Interviewer: The target is an integron-associated effector binding protein domain-containing protein from Pseudoalteromonas.

Target sequence: MVIYRGFNALIDSTTLENPFIKTPREPLHTKFEVHSFADEWFEENLGIKARSQCIFCTPDLHEAHKYSIGFQNGCVAEIHPIGDYHIIFSENVIDFNNHSPEFDNSPETIKAWLSTQNYQIISDINDIPDGFKGELMMYCISYSVKVLRTNA

Starting minibinder: NEEFEKIFEEAKKNILKLAKFRYGEENKEKLEELEKKIEKHKEKIIEAAKYAKEKGMSFSETIQFLVEIFF

A model of the two together, with the target as the first chain:
């Protein structure tokens, strides 16, 4: 199983650290309470602040490219976690941010919705279902990077 | 401080560019709201940029870091 991540800048290193462990994400295009309740749900139910502390990746090259497209120096890379890791995903949720605006008027209700999406946590990339093309939230300290192409 | 003002403006440009790409340029109200939120959080964004510099990140690595934290 190969995992891809899109970047909005050139990557000239073969290893990257997960910077979100020390500097958690605070997405401004998502209502803060929606983000916060979701992150809390993931921590309470799966043990990881998945929205704030994971890197986002996908087994689908075309989906990964969406994170690099529109940037002069964007790229897509194969990635592999180094050391212990966990991956959180749902076969029912291709991209979390497609759904987060639905909760803007009742942010706390996102927890009930998350509970119905059958989110899974795995520690082996090979346990990702065949044909899954959605968002993977990967908790790792660092990961290897093999750049495939750039948009320059 | 001109260095961090340049970093902030480039991060803001890239966050809005990604939002236009993901949500479409026709959603002007959402894009204007996002721009206001970015300005409101300027001090926090610059604080994160200072952290990135302490960690030895390049200019482009810093911009990517800020975009990923705040987008």
């Amino acid at each position: 199983m190969v995992i891809y991540r899109g970047f909005n800048a050139l990557i000239d290193s073969t290893t990257l650290e997960n910077p979100f462990i020390k500097t958690p994400r605070e997405p401004l295009h998502t209502k803060f309470e929606v983000h916060s309740f979701a992150d809390e749900w993931f921590e309470e139910n799966l043990g990881i602040k998945a929205r704030s502390q994971c890197i986002f990746c996908t087994p689908d090259l075309h989906e990964a490219h969406k994170y690099s497209i529109g940037f002069q120096n964007g790229c897509v890379a194969e990635i592999h976690p180094i050391g212990d890791y966990h991956i959180i995903f749902s076969e029912n949720v291709i991209d979390f941010n497609n759904h987060s605006p639905e909760f803007d008027n009742s942010p706390e209700t996102i927890k009930a919705w998350l509970s119905t999406q059958n989110y899974q946590i795995i520690s082996d990339i090979n346990d990702i279902p065949d044909g899954f093309k959605g968002e993977l939230m990967m908790y790792c300290i660092s990961y290897s990077v093999k750049v495939l192409r750039t948009n320059a | 401080n001109e260095e961090f003002e340049k970093i902030f403006e480039e991060a803001k440009k890239n966050i809005l560019k990604l939002a236009k790409f993901r949500y479409g340029e026709e959603n002007k109200e959402k894009l204007e709201e996002l721009e206001k939120k970015i300005e409101k959080h300027k001090e926090k964004i610059i604080e994160a940029a200072k952290y990135a510099k302490e960690k030895g990140m390049s200019f482009s690595e810093t911009i990517q870091f800020l975009v990923e934290i705040f987008f």

Designer: Every structure and binding outcome here is a prediction from a modeled interface, not a measurement.

Interviewer: Would Y23H/F65H hurt the binder's grip on the target?

Designer: Yes, predicted binding weakens sharply. In the starting design, Tyr23 in helix 1 hydrogen-bonds to target His29, while Phe65 in helix 3 rests on target Pro19 and Thr23. Histidine is smaller and more polar, so it may serve neither role, but this candidate has no reliable pose to inspect.

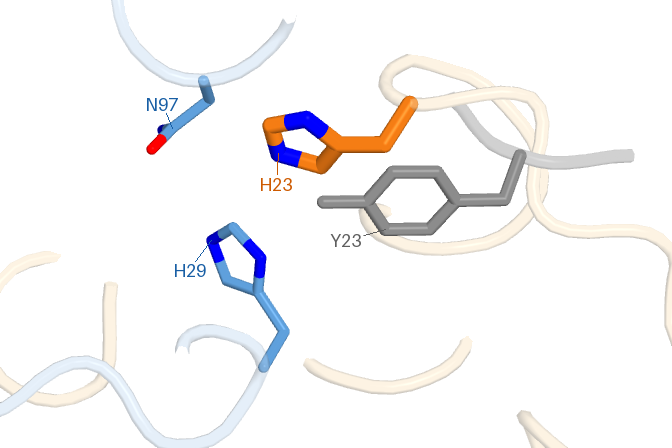
Y23H laid onto the earlier pose near target His29 and Asn97, with the old side chain gray, the new one orange and target residues blue. Dashes in these pictures mark polar contacts in a single prediction; the description keeps to bonds found in a majority of the models.

Interviewer: Briefly: F70S/F71Y and binding?

Designer: The pair is predicted to impair it. Phe70, ending helix 3, lies against target Glu26 and Leu28; serine keeps Leu28 but loses Glu26. The binder's terminal residue, now tyrosine, moves from target His29 to Phe56 and Tyr67. Removing the ring at 70 may unsettle this end.

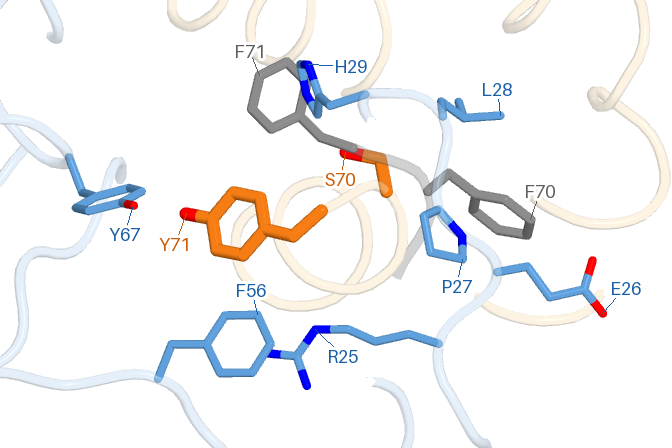
F70S/F71Y with target Glu26, Leu28, His29, Phe56 and Tyr67.

Interviewer: Is binding lost with E68M/I69Y?

Designer: Yes, predicted binding declines. Both sit in helix 3. Methionine gives up Glu68's salt bridge to target Arg5 and its packing on Phe20. Tyr69 adds hydrogen bonds to target Pro24 and Glu26, but these may not make up for the missing charge pair.

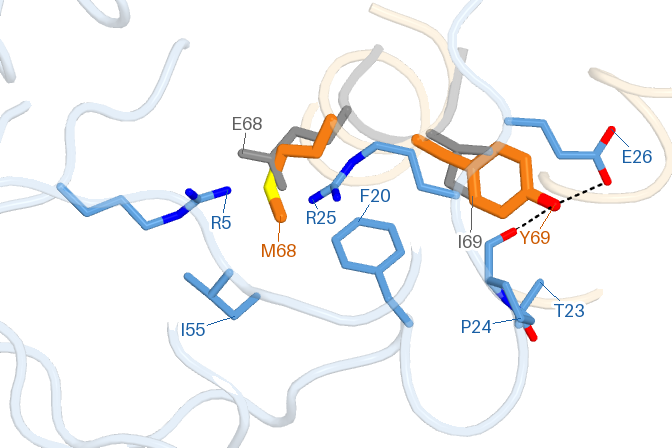
E68M/I69Y with target Arg5, Phe20, Pro24 and Glu26.

Interviewer: Does K30S/Q64L favor binding or disfavor it?

Designer: It strongly disfavors it in the prediction. Lys30 in helix 2 only grazes target Pro101, whereas Gln64 in helix 3 leans on target Phe7. Losing the glutamine's polar amide is a plausible cause, though with paired replacements and no dependable pose, that is a guess.

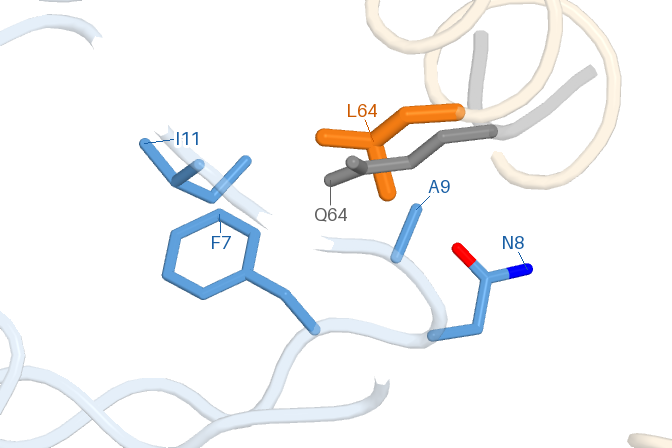
Q64L near target Phe7, Asn8, Ala9 and Ile11.

Interviewer: What would you expect N14Y to do to binding strength, if anything?

Designer: Probably weaken it. Asn14 in helix 1 touches the target's Phe71, and so does tyrosine. The larger ring finds no new partner, and the contacts don't explain the decline.

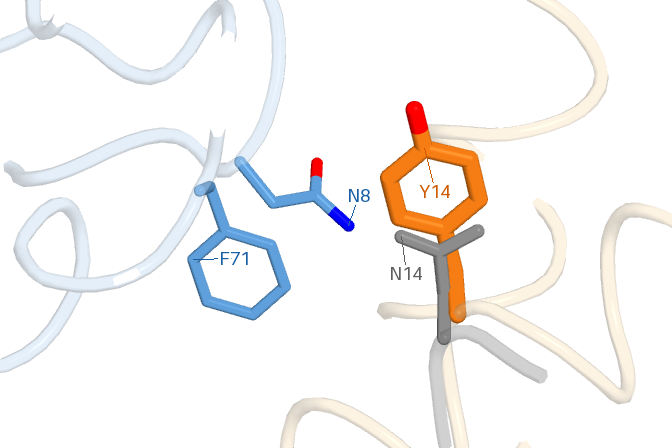
N14Y beside target Asn8 and Phe71.

Interviewer: Would E68D/F71Y loosen the binder's hold?

Designer: No, it should improve it, making this the incumbent. The shorter Asp68 keeps the salt bridge to target Arg5, the packing on Phe20 and the backbone hydrogen bond to Arg25. Tyr71 stays on target His29, whose backbone gains a hydrogen bond from binder Tyr23. The fit may be snugger, but neither replacement can take the credit alone.

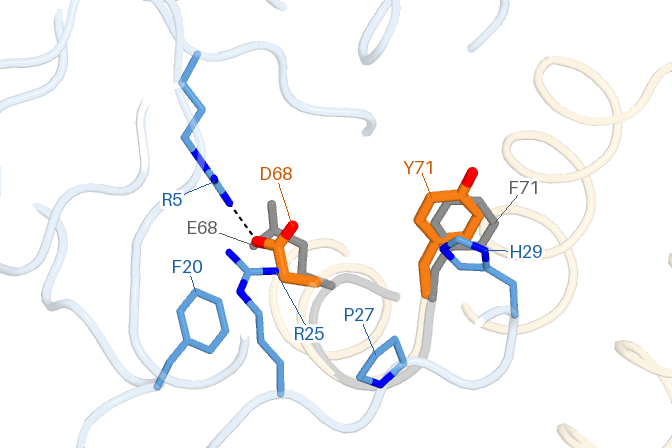
E68D/F71Y with target Arg5, Phe20, Arg25 and His29.

Interviewer: Briefly: L34K and binding?

Designer: It impairs predicted binding severely. Leu34 in helix 2 covers target Leu28 and His29. Lysine trades that packing for a hydrogen bond to Leu28's backbone, and binder Tyr23 and Tyr71 both lose their hydrogen bonds to His29. The nonpolar leucine seems to support this whole cluster.

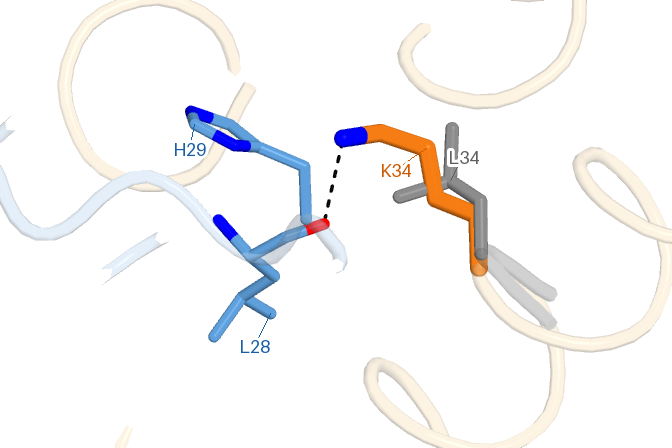
L34K beside target Leu28 and His29.

Interviewer: Is binding lost with K17Y/D68N?

Designer: Yes, it is expected to decline. Lys17 in helix 1 hydrogen-bonds to the backbone of target Gly70, which tyrosine merely rests against. Neutral Asn68 reduces the salt bridge with target Arg5 to a hydrogen bond. Either loss could matter, though the second echoes the methionine candidate.

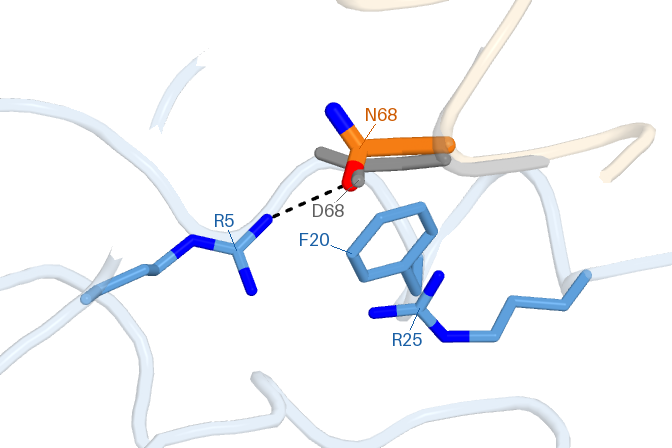
D68N with target Arg5, Phe20 and Arg25.

Interviewer: Does L18Y/K37H favor binding or disfavor it?

Designer: The model disfavors it. In helix 1, Tyr18 keeps leucine's contact with target Phe71 and adds Tyr67. In helix 2, His37 stays on target Leu28 and hydrogen-bonds to its backbone. Binder Arg22 slips off target Asn97, but the contacts offer no clear explanation.

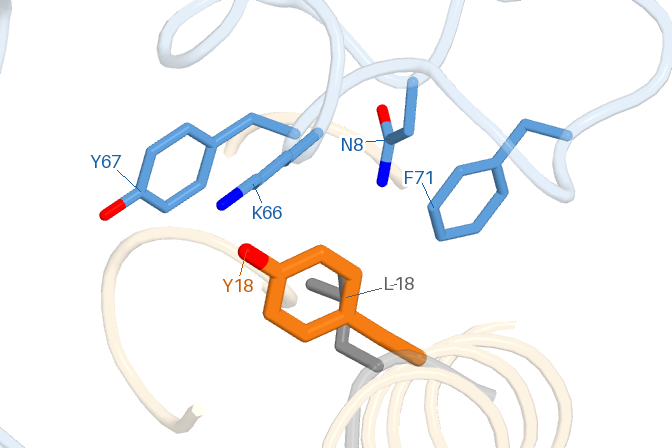
L18Y with target Tyr67 and Phe71.

Interviewer: What would you expect from E61A?

Designer: Probably no real change, so the incumbent stays. Glu61 in helix 3 only brushes target Leu10, Asp12 and Ser13, and alanine makes no lasting contact. The glutamate apparently contributes little in this design.

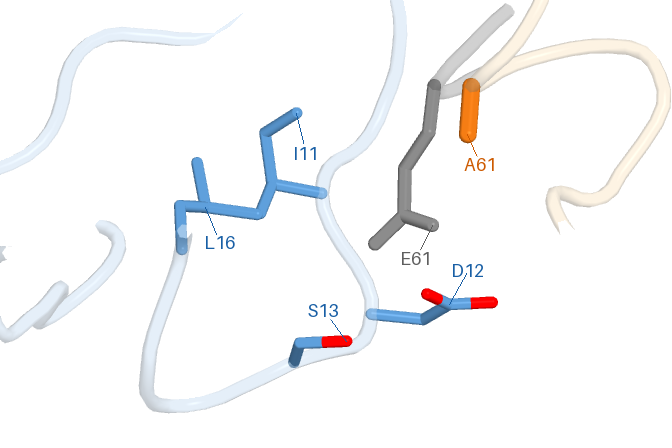
E61A near target Ile11, Asp12 and Ser13.

Interviewer: Would M57F/Q64K hurt the binder's grip?

Designer: Yes, predicted binding falls steeply. Neither side chain at loop position 57 holds a steady target contact. Lys64 still meets target Phe7 but loses the hydrogen bond that the incumbent's Gln64 makes to the backbone of target Asn8. Both candidates replacing this glutamine fare badly, which suggests it matters, although neither isolates it.

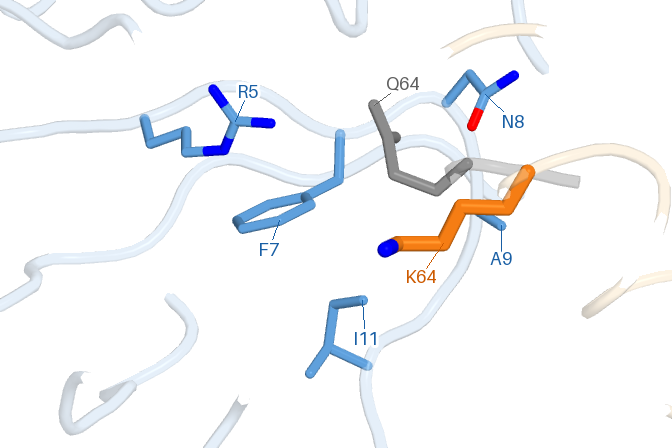
Q64K near target Arg5, Phe7 and Asn8.

Interviewer: Briefly: I69K and binding?

Designer: It improves predicted binding, and this becomes the incumbent. Ile69 packs against target Phe20, Thr23 and Arg25. Lysine's hydrocarbon stem keeps Phe20, while the residue gains hydrogen bonds to Thr23 and the Pro24 backbone, plus a salt bridge with Glu26. Tyrosine also made hydrogen bonds here, in a losing pair, so the positive charge may be what suits this loop.

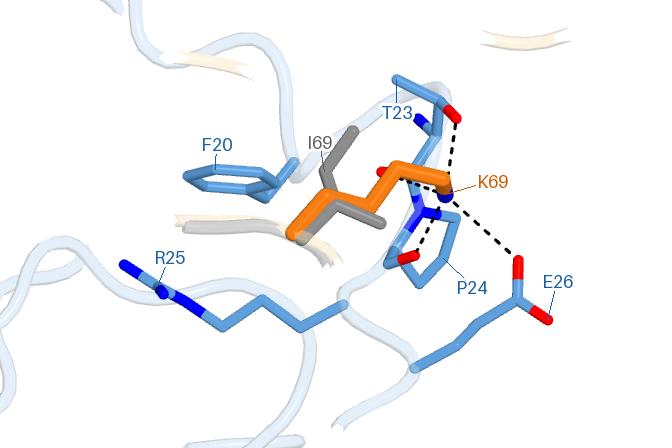
I69K with target Phe20, Thr23, Pro24 and Glu26.

Interviewer: Is binding lost with K17H?

Designer: No, it should be preserved, and the incumbent stays. Histidine exchanges lysine's hydrogen bond to the backbone of target Gly70 for one to that of target Ile69, and remains against target Phe71. A backbone hydrogen bond, which Tyr17 lacked, may matter more here than charge.

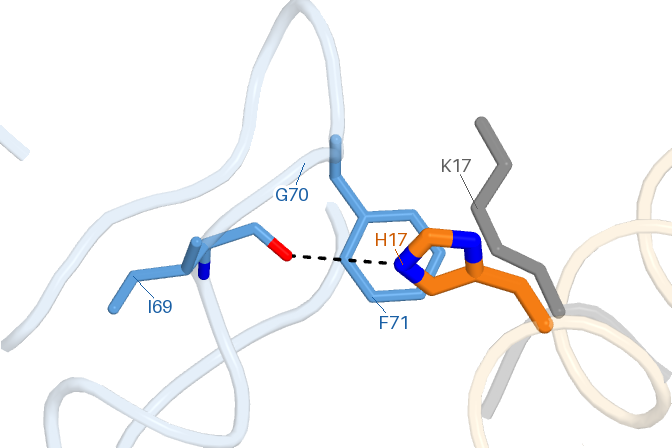
K17H with target Ile69, Gly70 and Phe71.

Interviewer: Does Y23F/F70M favor binding or disfavor it?

Designer: It heavily disfavors it in the model. Without its hydroxyl, binder residue 23 touches target His29 but no longer hydrogen-bonds to its backbone. Met70 keeps target Leu28 but leaves Glu26, as serine did. Binder Lys17, Lys37 and Lys69 also lose hydrogen bonds to the target's backbone, so the disturbance seems to spread, whichever replacement starts it.

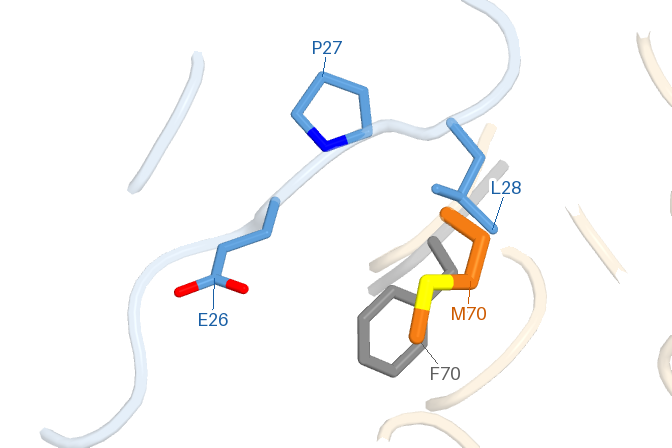
F70M with target Glu26, Pro27 and Leu28.

Interviewer: What would you expect F21M/F59R to do to binding?

Designer: Probably strengthen it, so this becomes the incumbent. Phe21 in helix 1 presses on target Lys66 and Ile69, which methionine only skims. Position 59 in helix 3 has no steady target contact before or after. Elsewhere, binder Tyr23 regains its hydrogen bond to the His29 side chain, Arg22 returns to target Asn97, and Ser58 hydrogen-bonds to target Asp12. The benefit may be indirect, through how the helices settle.

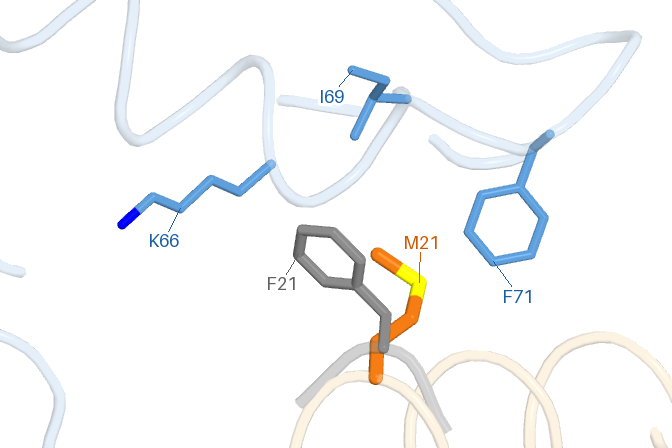
F21M near target Lys66, Ile69 and Phe71.

Interviewer: Would L18P hurt the binder's grip?

Designer: Yes, it is predicted to weaken it. Proline still touches target Phe71, as leucine does, but it lacks the backbone hydrogen a helix needs and may distort helix 1. Binder Asn14 and Ser58 lose their hydrogen bonds to target Asn8 and Asp12, and Ser60 leaves target Leu10.

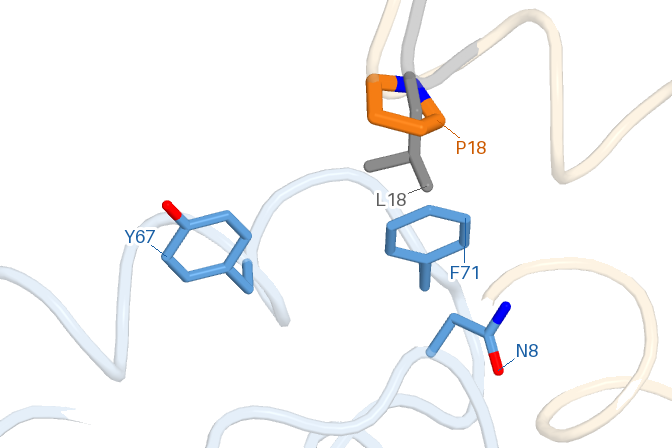
L18P near target Asn8, Tyr67 and Phe71.

Interviewer: Which design comes out best overall?

Designer: The one carrying F21M/F59R/E68D/I69K/F71Y. Its predicted binding is far better than the starting design's, and its interface is modeled with confidence.

Final sequence: NEEFEKIFEEAKKNILKLAKMRYGEENKEKLEELEKKIEKHKEKIIEAAKYAKEKGMSRSETIQFLVDKFY

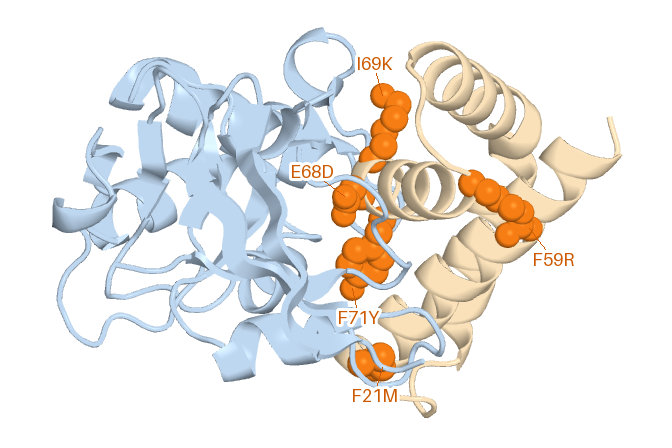
The whole final complex, with the target pale blue, the binder pale orange and the side chains that differ from the start as orange spheres.

Interviewer: What does this target want from a binder?

Designer: The predictions favor a binder whose third helix ends along the target loop from Thr23 to His29, with an acid at 68 facing target Arg5, a lysine at 69 facing target Glu26, and aromatic rings at 70 and 71. They favor nonpolar Leu34 over target Leu28 and His29, and Tyr23 hydrogen-bonding to His29. Binder Gln64, which reaches the backbone of target Asn8, and Phe65, on target Pro19, also look worth keeping, though much of this evidence comes from paired replacements.

Around the target's Phe71, the predictions favor keeping binder Asn14 and Leu18, with lysine or histidine at 17 to bond with the target's backbone. They argue against lysine at 34, proline at 18, neutralizing 68, and adding tyrosines at 14, 17 or 18, where extra bulk brings no predicted gain.